Scientist: The target is a VRR-NUC domain-containing protein: MLEKMIEQKLGEAVKAKRGMCLKQTGIKGIPDRMVLLHDGKIGFVEVKQKGKKPRVLQVFRMKQLELLGFKCFVLDDVEQIGGIIDAIQSS

The starting nanobody, numbered sequentially, is: EVQLVESGGGQVETGGSLRLSCQASGSTDDILSRAWFRQRPGKEREFVATIMLLTGRITYGSSVKGRFTISRDNAKSTVYLQMNSLKPEDTAVYYCYANLGGVHSWGQGTQVTVSS

In silico complex, binder last:
């Protein structure tokens, strides 16, 4: 499945929950999407083509975000979207 | 790269308990977080529990909170899911998950069946 289709499906699922799915461009290596859900829940999602190797900077950025207390996920299949949104919404 | 193997699935009656295990092998020091997800028949995959290994922070899905417990044994590179007070709606394939920072790994899944 194309990465663009997965990104579109993620955005649609987040919008169905009345959330926001923002594209991230501010810092090298940051996950592609910031997902904002009701009650101030925030998570980060890296949309990935299967088989791509992680860059050292991507690993570092996810580590930073998790140390700050934010949930991070990698997404490479539409079947994972529902669970990722549930995880971000959970506390 | 990391390989994940689930075990402990099976059939149990309503109100019963099961303990799932997920052993990781490979570059296990690179893992940032471990999680359990499940897929009920005809449903999308849903979140069950996660543990952030760097902080120890644990989160549960609302449908299992209070009944399921995630734990870890770092010496064995294993996470567990203790499932108590099981209900028929807990019937699903349970998958473990590891985030390595920009890539991830999924287990093959283990079937849990809760009968009335």
């Amino acid at each position: 499945m194309l990465e663009k289709m997965i990104e579109q499906k993620l955005g649609e699922a987040v919008k169905a929950k009345r959330g926001m799915c923002l594209k991230q461009t501010g810092i090298k290596g940051i996950p592609d999407r910031m997902v904002l859900l009701h009650d101030g829940k925030i998570g980060f999602v890296e949309v990935k083509q299967k088989g791509k190797k992680p860059r050292v900077l991507q690993v570092f950025r996810m580590k930073q975000l998790e140390l700050l207390g934010f949930k991070c996920f990698v997404l490479d299949d539409v079947e994972q979207i529902g669970g990722i949104i549930d995880a971000i919404q959970s506390s | 790269e990391v390989q994940l193997v689930e075990s402990g699935g099976g059939q149990v009656e309503t109100g019963g308990s099961l303990r799932l295990s997920c052993q990781a092998s490979g570059s296990t020091d690179d893992i940032l977080s471990r999680a359990w997800f499940r897929q009920r028949p005809g449903k999308e995959r849903e979140f069950v529990a996660t543990i952030m290994l760097l902080t120890g922070r644990i989160t549960y899905g609302s449908s299992v909170k209070g009944r399921f417990t995630i734990s870890r044994d770092n010496a064995k590179s294993t996470v567990y899911l203790q499932m108590n007070s099981l209900k028929p709606e807990d019937t699903a394939v349970y998958y473990c998950y590891a985030n390595l920072g920009g890539v991830h790994s999924w287990g093959q899944g283990t079937q849990v069946t809760v009968s009335s």

Colleague: All structures and outcomes here are computed predictions, untested by experiment.

Scientist: Take p.Leu54Asp + p.Thr59Asp + p.Tyr97Met. In CDR2, Leu54 contacts target Lys63 and Leu67, and Thr59 hydrogen-bonds to target Lys71. In CDR3, Tyr97 meets target Phe73 and Val74. Is this mutant a stronger or weaker binder than the start?

Colleague: Predicted much weaker, with no reliable pose. A charge beside target Leu67 may be costly, but the swaps can't be separated.

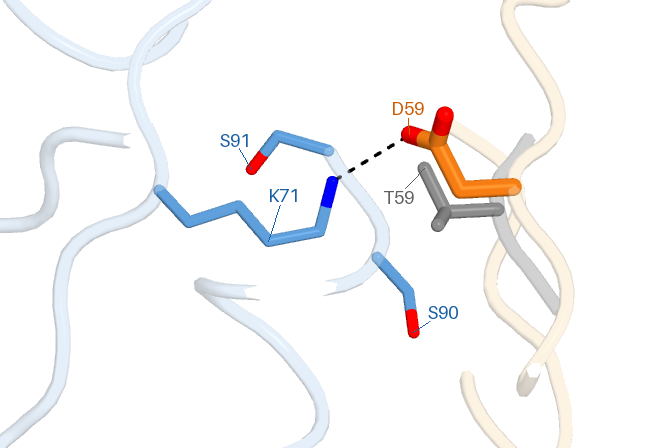
Binder p.Thr59Asp near target Lys71, Ser90 and Ser91, with the old side chain gray, the new orange and the target blue. Each close-up shows one of several predicted models, with close polar atoms joined by dashes; the discussion ignores those that don't recur across predictions.

Scientist: What does p.Thr59Val + p.Tyr97Asn, at two of those same contacts, do to the complex?

Colleague: It greatly weakens the predicted complex, leaving its arrangement uncertain. Valine lacks the hydroxyl for bonding to target Lys71, and asparagine probably covers target Phe73 poorly.

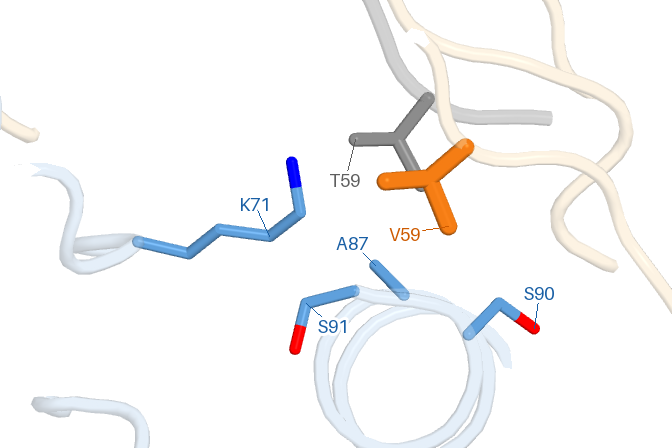
Binder p.Thr59Val near target Lys71, Ala87, Ser90 and Ser91.

Scientist: In p.Met52Gln + p.His104Ser, CDR2's Met52 rests against target Phe70 and Lys71, and CDR3's His104 hydrogen-bonds to target Val74 and Asp76. Keep or drop?

Colleague: Keep it as the running best; predicted binding improves. Gln52 meets target Glu66 and hydrogen-bonds to the target's Phe70 backbone, while Ser104 still touches target Val74. The amide may suit this polar spot, offsetting the bonds lost from binder positions 33 and 104.

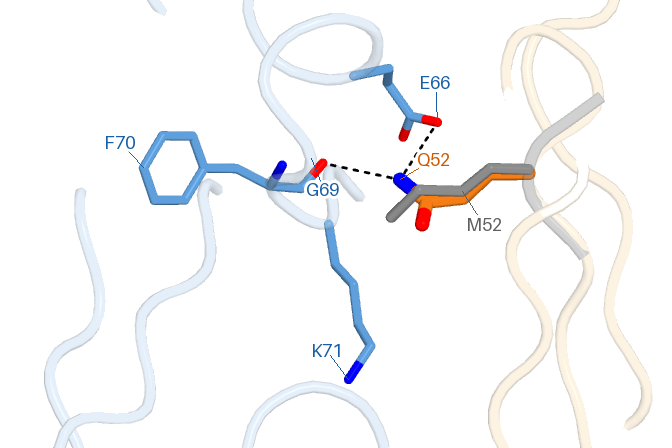
Binder p.Met52Gln near target Glu66, Phe70 and Lys71.

Scientist: In CDR3, Leu100 grazes target Val59 and Val103 contacts target Pro54. Does p.Leu100Pro + p.Val103Phe improve complementarity?

Colleague: No, predicted binding worsens. Pro100 takes over target Pro54, and Phe103 moves to target Lys50 and Gly51. The pose shifts, perhaps to accommodate the reshaped loop, and framework Arg45 loses its backbone bond to target Gly83.

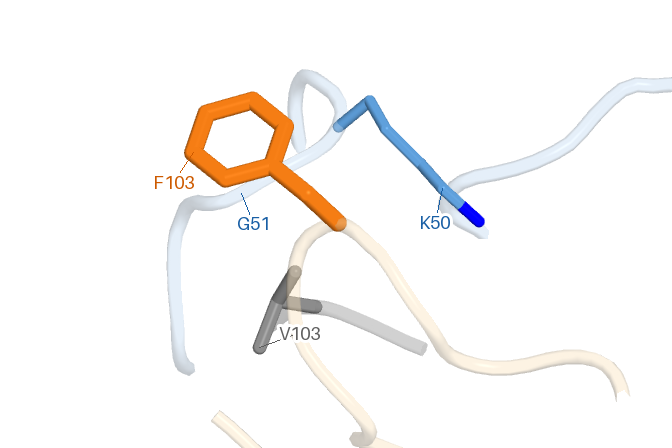
Binder p.Val103Phe near target Lys50 and Gly51, with the old binder laid onto the new pose.

Scientist: CDR1's Leu32 lies against target Met62 and Lys63, Leu54 against target Leu67, and Tyr97 against target Phe73. Is p.Leu32Asn + p.Leu54Val + p.Tyr97Asn stronger or weaker than the running best?

Colleague: Far weaker in the prediction, without a dependable placement. All three side chains shrink, probably sacrificing hydrophobic contact.

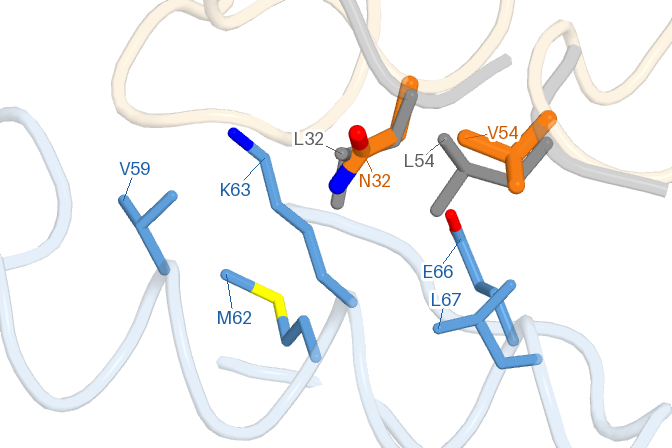
Binder p.Leu32Asn + p.Leu54Val near target Met62, Lys63 and Leu67.

Scientist: Leu54 also contacts target Lys63, CDR3's Gly101 skims target Val59 and Met62, and Ser104 touches target Val74. What does p.Leu54Arg + p.Gly101His + p.Ser104Tyr do?

Colleague: It weakens modelled binding sharply, and no trustworthy pose emerges. Arginine could repel target Lys63, and two new rings could crowd CDR3.

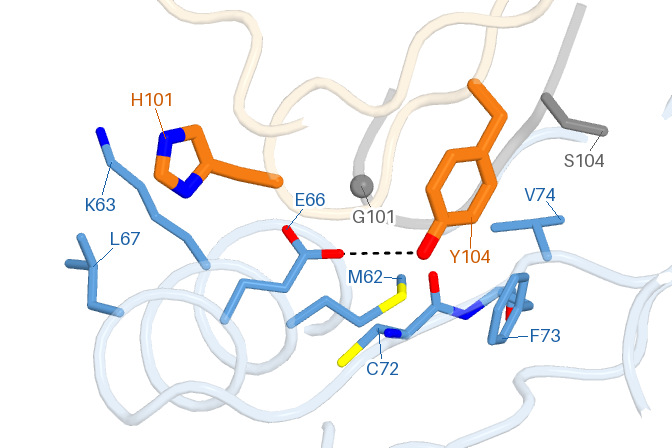
Binder p.Ser104Tyr + p.Gly101His near target Met62, Phe73 and Val74.

Scientist: Would you keep p.Gly101Ser + p.Ser104Trp, at those same CDR3 sites?

Colleague: Drop it; predicted binding suffers badly. Ser101 and Trp104 only brush target Val59 and Val74, respectively, and binder Val103 leaves target Pro54. The loop may no longer sit closely.

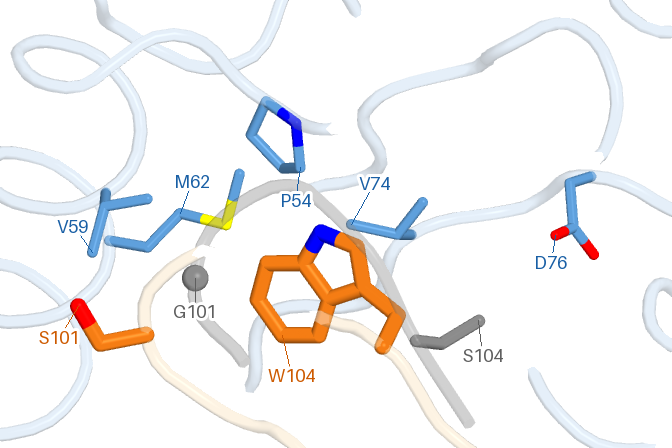
Binder p.Gly101Ser + p.Ser104Trp near target Pro54, Val59 and Val74.

Scientist: CDR2's Arg57 now just grazes target Gly69, and Ser104 contacts target Val74. Does p.Arg57Phe + p.Ser104Asp fit better?

Colleague: No, computed binding is far worse and the docking uncertain. Asp104 might be repelled by nearby target Asp76, though Phe57 could also contribute.

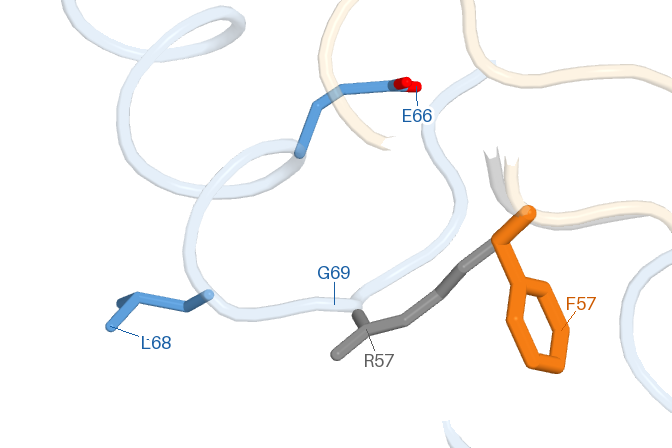
Binder p.Arg57Phe near target Glu66, Leu68 and Gly69, with the mutant laid onto the earlier pose.

Scientist: CDR1's Ser33 skims target Glu66, CDR3's Gly102 skims target Pro54 and Met62, and Ser104 meets target Val74. Is p.Ser33Ala + p.Gly102Leu + p.Ser104Ala stronger or weaker?

Colleague: Predicted much weaker. Ala33 has no steady contact, while Ala104 keeps target Val74. Leu102 reaches target Pro54, Arg55 and Val59, possibly displacing binder Val103, which loses that proline.

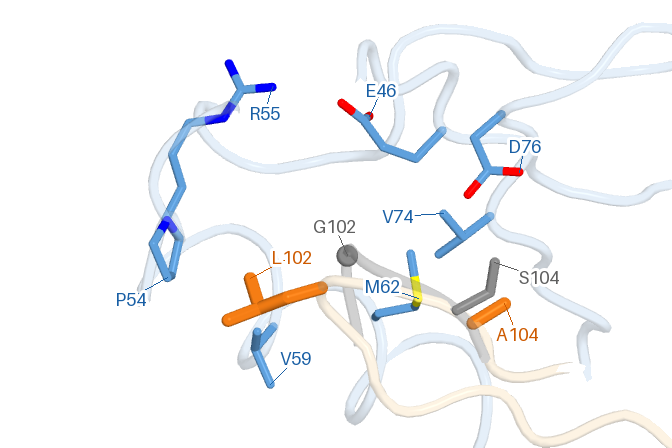
Binder p.Gly102Leu + p.Ser104Ala near target Pro54, Arg55, Val59 and Val74.

Scientist: CDR1's Asp30 has no lasting contact, Arg57 grazes target Gly69, and Val103 touches target Pro54. What does p.Asp30Ser + p.Arg57Lys + p.Val103Ser do?

Colleague: It strengthens the predicted complex and becomes the running best. Ser30 stays clear, Lys57 hydrogen-bonds to the target's Gly69 backbone, Ser103 retains target Pro54, and Leu32 gains target Glu66. The new contacts may help, but no swap is isolated.

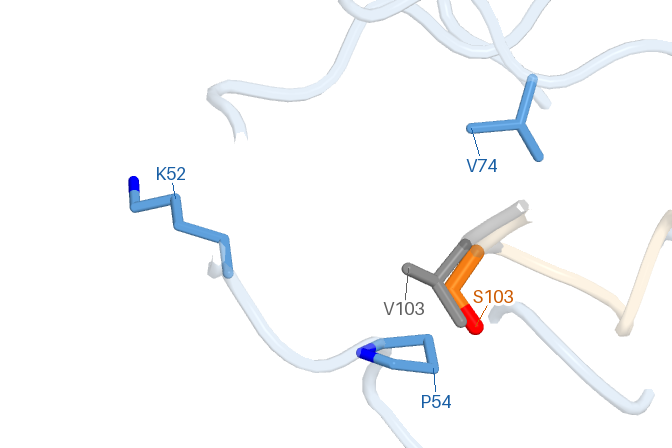
Binder p.Val103Ser near target Lys52, Pro54 and Val74.

Scientist: Ser103 and Ser104 rest on target Pro54 and Val74. Keep or drop p.Ser103Leu + p.Ser104Trp?

Colleague: Drop it; modelled binding falls steeply. Leu103 moves to target Lys53, and Trp104 spreads over target Lys48, Pro54, Val74 and Asp76. The bulk may unseat the framework, since Arg45 loses its salt bridge to target Glu79.

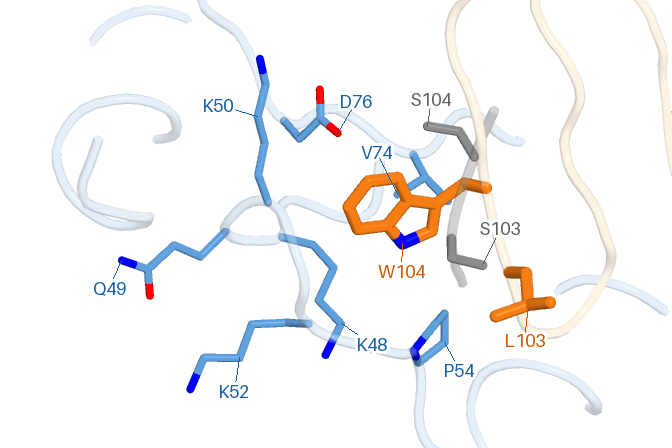
Binder p.Ser104Trp + p.Ser103Leu near target Lys48, Pro54, Val74 and Asp76.

Scientist: Tyr97 covers target Phe73 and bonds to the target's Val74 backbone, while Leu100 brushes target Val59. Does p.Tyr97Val + p.Leu100Phe improve complementarity?

Colleague: No, predicted binding worsens greatly, with no credible pose. Valine may be too short to reach target Phe73.

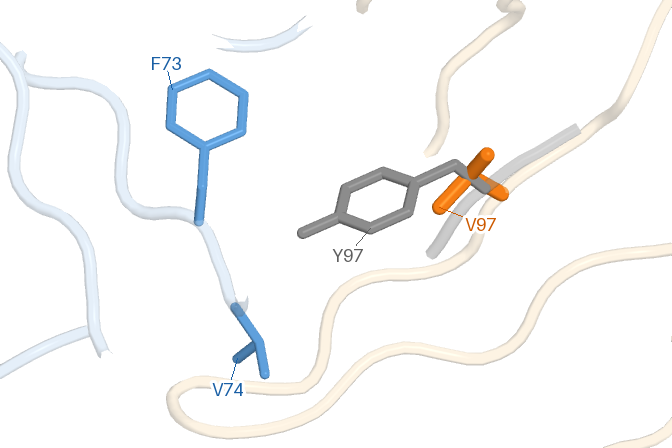
Binder p.Tyr97Val near target Phe73 and Val74.

Scientist: CDR3's Asn99 hydrogen-bonds to the target's Cys72 backbone, and Ser104 touches target Val74. Is p.Asn99Ser + p.Ser104Thr stronger or weaker?

Colleague: Much weaker, by prediction. Thr104 keeps its contact, but Ser99 loses the bond, probably for lack of reach. Tyr97 also leaves target Phe73, and Gln52 leaves target Glu66.

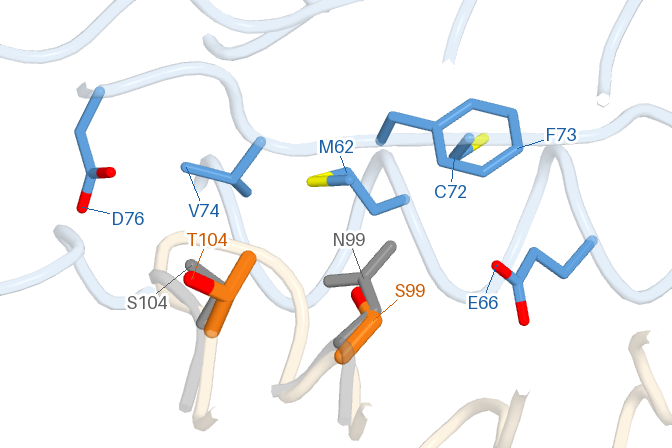
Binder p.Asn99Ser + p.Ser104Thr near target Cys72, Phe73 and Val74.

Scientist: Gln52 now hydrogen-bonds to target Glu66 and Phe70, and Ser103 meets target Pro54. What does p.Gln52Leu + p.Ser103Val do?

Colleague: It weakens the computed complex. Val103 holds target Pro54, but Leu52 merely rests on target Gly69. Leucine's side chain cannot hydrogen-bond, a plausible cause.

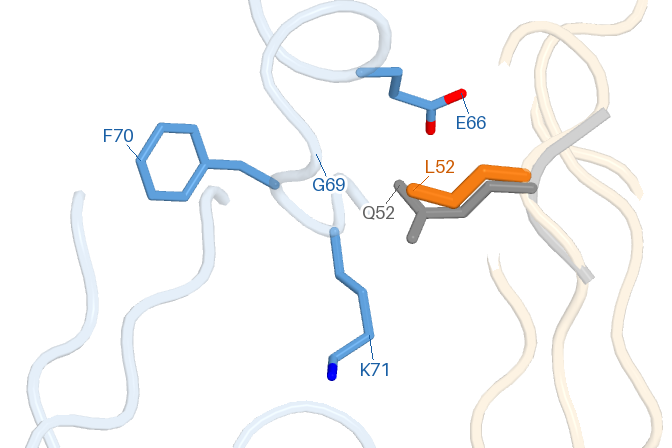
Binder p.Gln52Leu near target Glu66, Gly69 and Phe70.

Scientist: Ser33 brushes target Glu66 and Cys72, and Tyr97 covers target Phe73. Would you keep p.Ser33Val + p.Tyr97Gly?

Colleague: Drop it; predicted binding suffers heavily and the placement is unresolved. Glycine presumably leaves a gap over target Phe73.

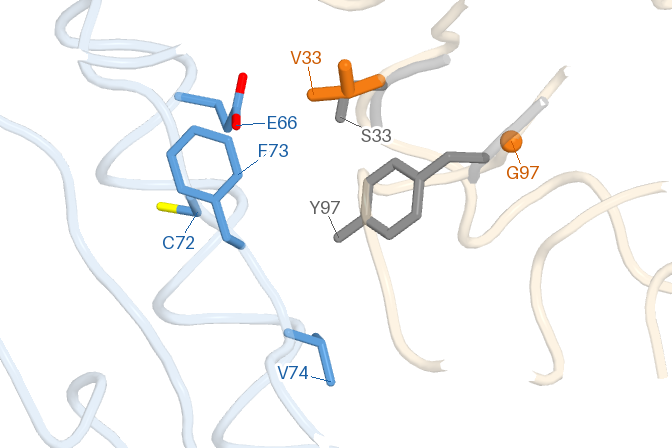
Binder p.Tyr97Gly + p.Ser33Val near target Glu66, Cys72 and Phe73.

Scientist: CDR2's Thr55 contacts target Leu67, and Tyr97 meets target Phe73 and Val74. Does p.Thr55Ile + p.Tyr97Met improve the fit?

Colleague: Yes, predicted binding improves, making this the running best. Ile55 offers target Leu67 a more hydrophobic partner, and long, flexible Met97 keeps target Phe73. That packing may outweigh the lost bonds to target Val74 and Gly69. Met97 was also in the first mutant, so that loss probably involved the aspartates.

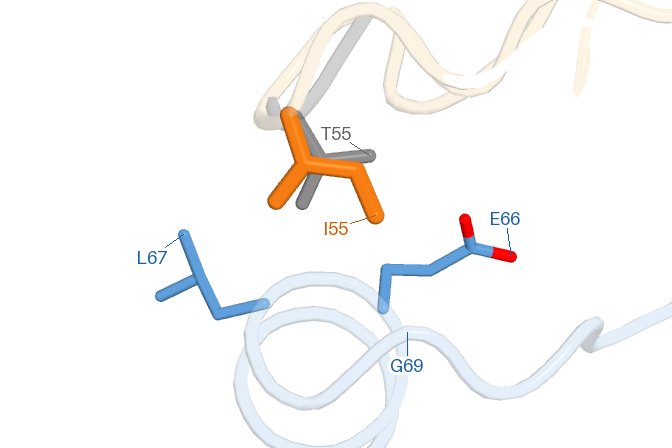
Binder p.Thr55Ile near target Glu66, Leu67 and Gly69.

Scientist: Gln52 bonds to target Glu66 and Phe70, neighboring Leu53 has no steady contact, and Ser103 touches target Pro54. Is p.Gln52Pro + p.Leu53Ser + p.Ser103Gly stronger or weaker?

Colleague: Predicted far weaker, with no convincing pose. Proline removes the side-chain amide and may distort CDR2.

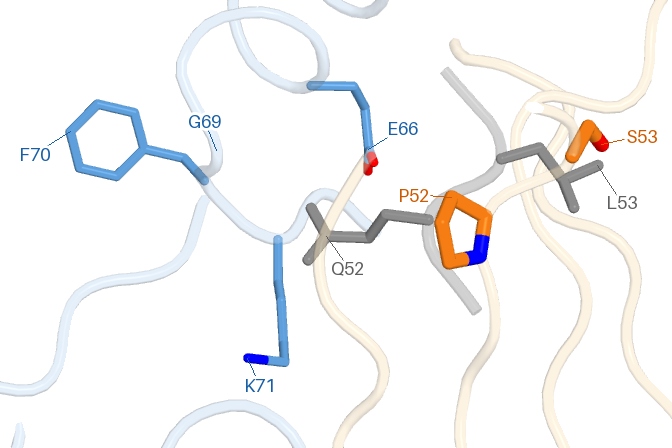
Binder p.Gln52Pro + p.Leu53Ser near target Glu66, Phe70 and Lys71, with the mutant laid onto the earlier pose.

Scientist: Leu32 contacts target Met62, Lys63 and Glu66; Leu54, target Lys63 and Leu67; Ser103, target Pro54. What does p.Leu32His + p.Leu54Val + p.Ser103Phe do?

Colleague: It greatly weakens the modelled complex. Phe103 keeps target Pro54, but His32 loses target Met62 and Val54 loses target Lys63, suggesting the leucines fit that helix better.

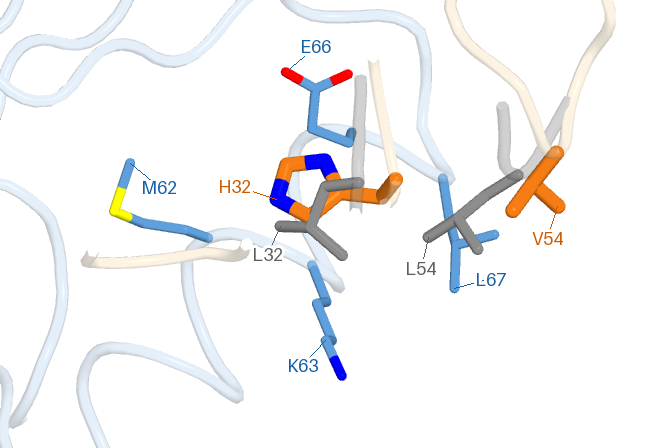
Binder p.Leu32His + p.Leu54Val near target Met62, Lys63, Glu66 and Leu67.

Scientist: Which design is best overall?

Colleague: The one carrying p.Asp30Ser + p.Met52Gln + p.Thr55Ile + p.Arg57Lys + p.Tyr97Met + p.Val103Ser + p.His104Ser, with a confident interface and far better predicted binding than the start: EVQLVESGGGQVETGGSLRLSCQASGSTDSILSRAWFRQRPGKEREFVATIQLLIGKITYGSSVKGRFTISRDNAKSTVYLQMNSLKPEDTAVYYCMANLGGSSSWGQGTQVTVSS

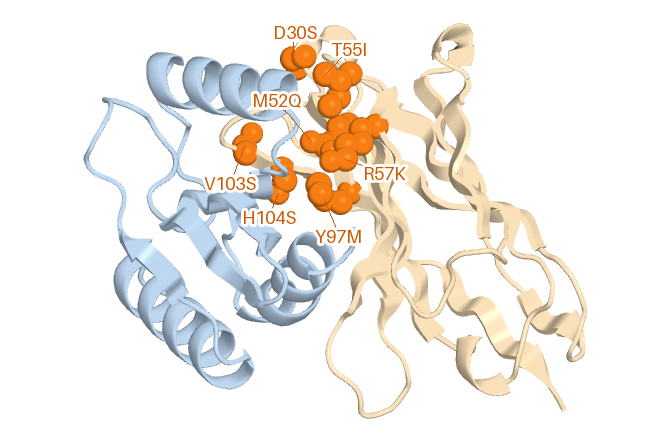
The final complex, target pale blue and binder pale orange, with changed side chains as orange spheres.

Scientist: What does this target want from a binder?

Colleague: The predictions favor hydrophobic side chains along the target helix from Met62 to Leu67, supplied by binder Leu32, Leu54 and Ile55, and a long one, such as Met97, over target Phe73. They favor hydrogen-bonding partners at binder Gln52, Thr59 and Asn99, facing target Glu66 and Phe70, Lys71, and Cys72, respectively. Framework Phe37, Arg45, Phe47 and Trp106 hold the target's Gln80 to Ser90 stretch.

They disfavor shortening or charging binder position 54, short side chains at 97, and bulky additions at 101 to 104, where glycines and serines fare best. Every mutant combines swaps, so these preferences remain inferences.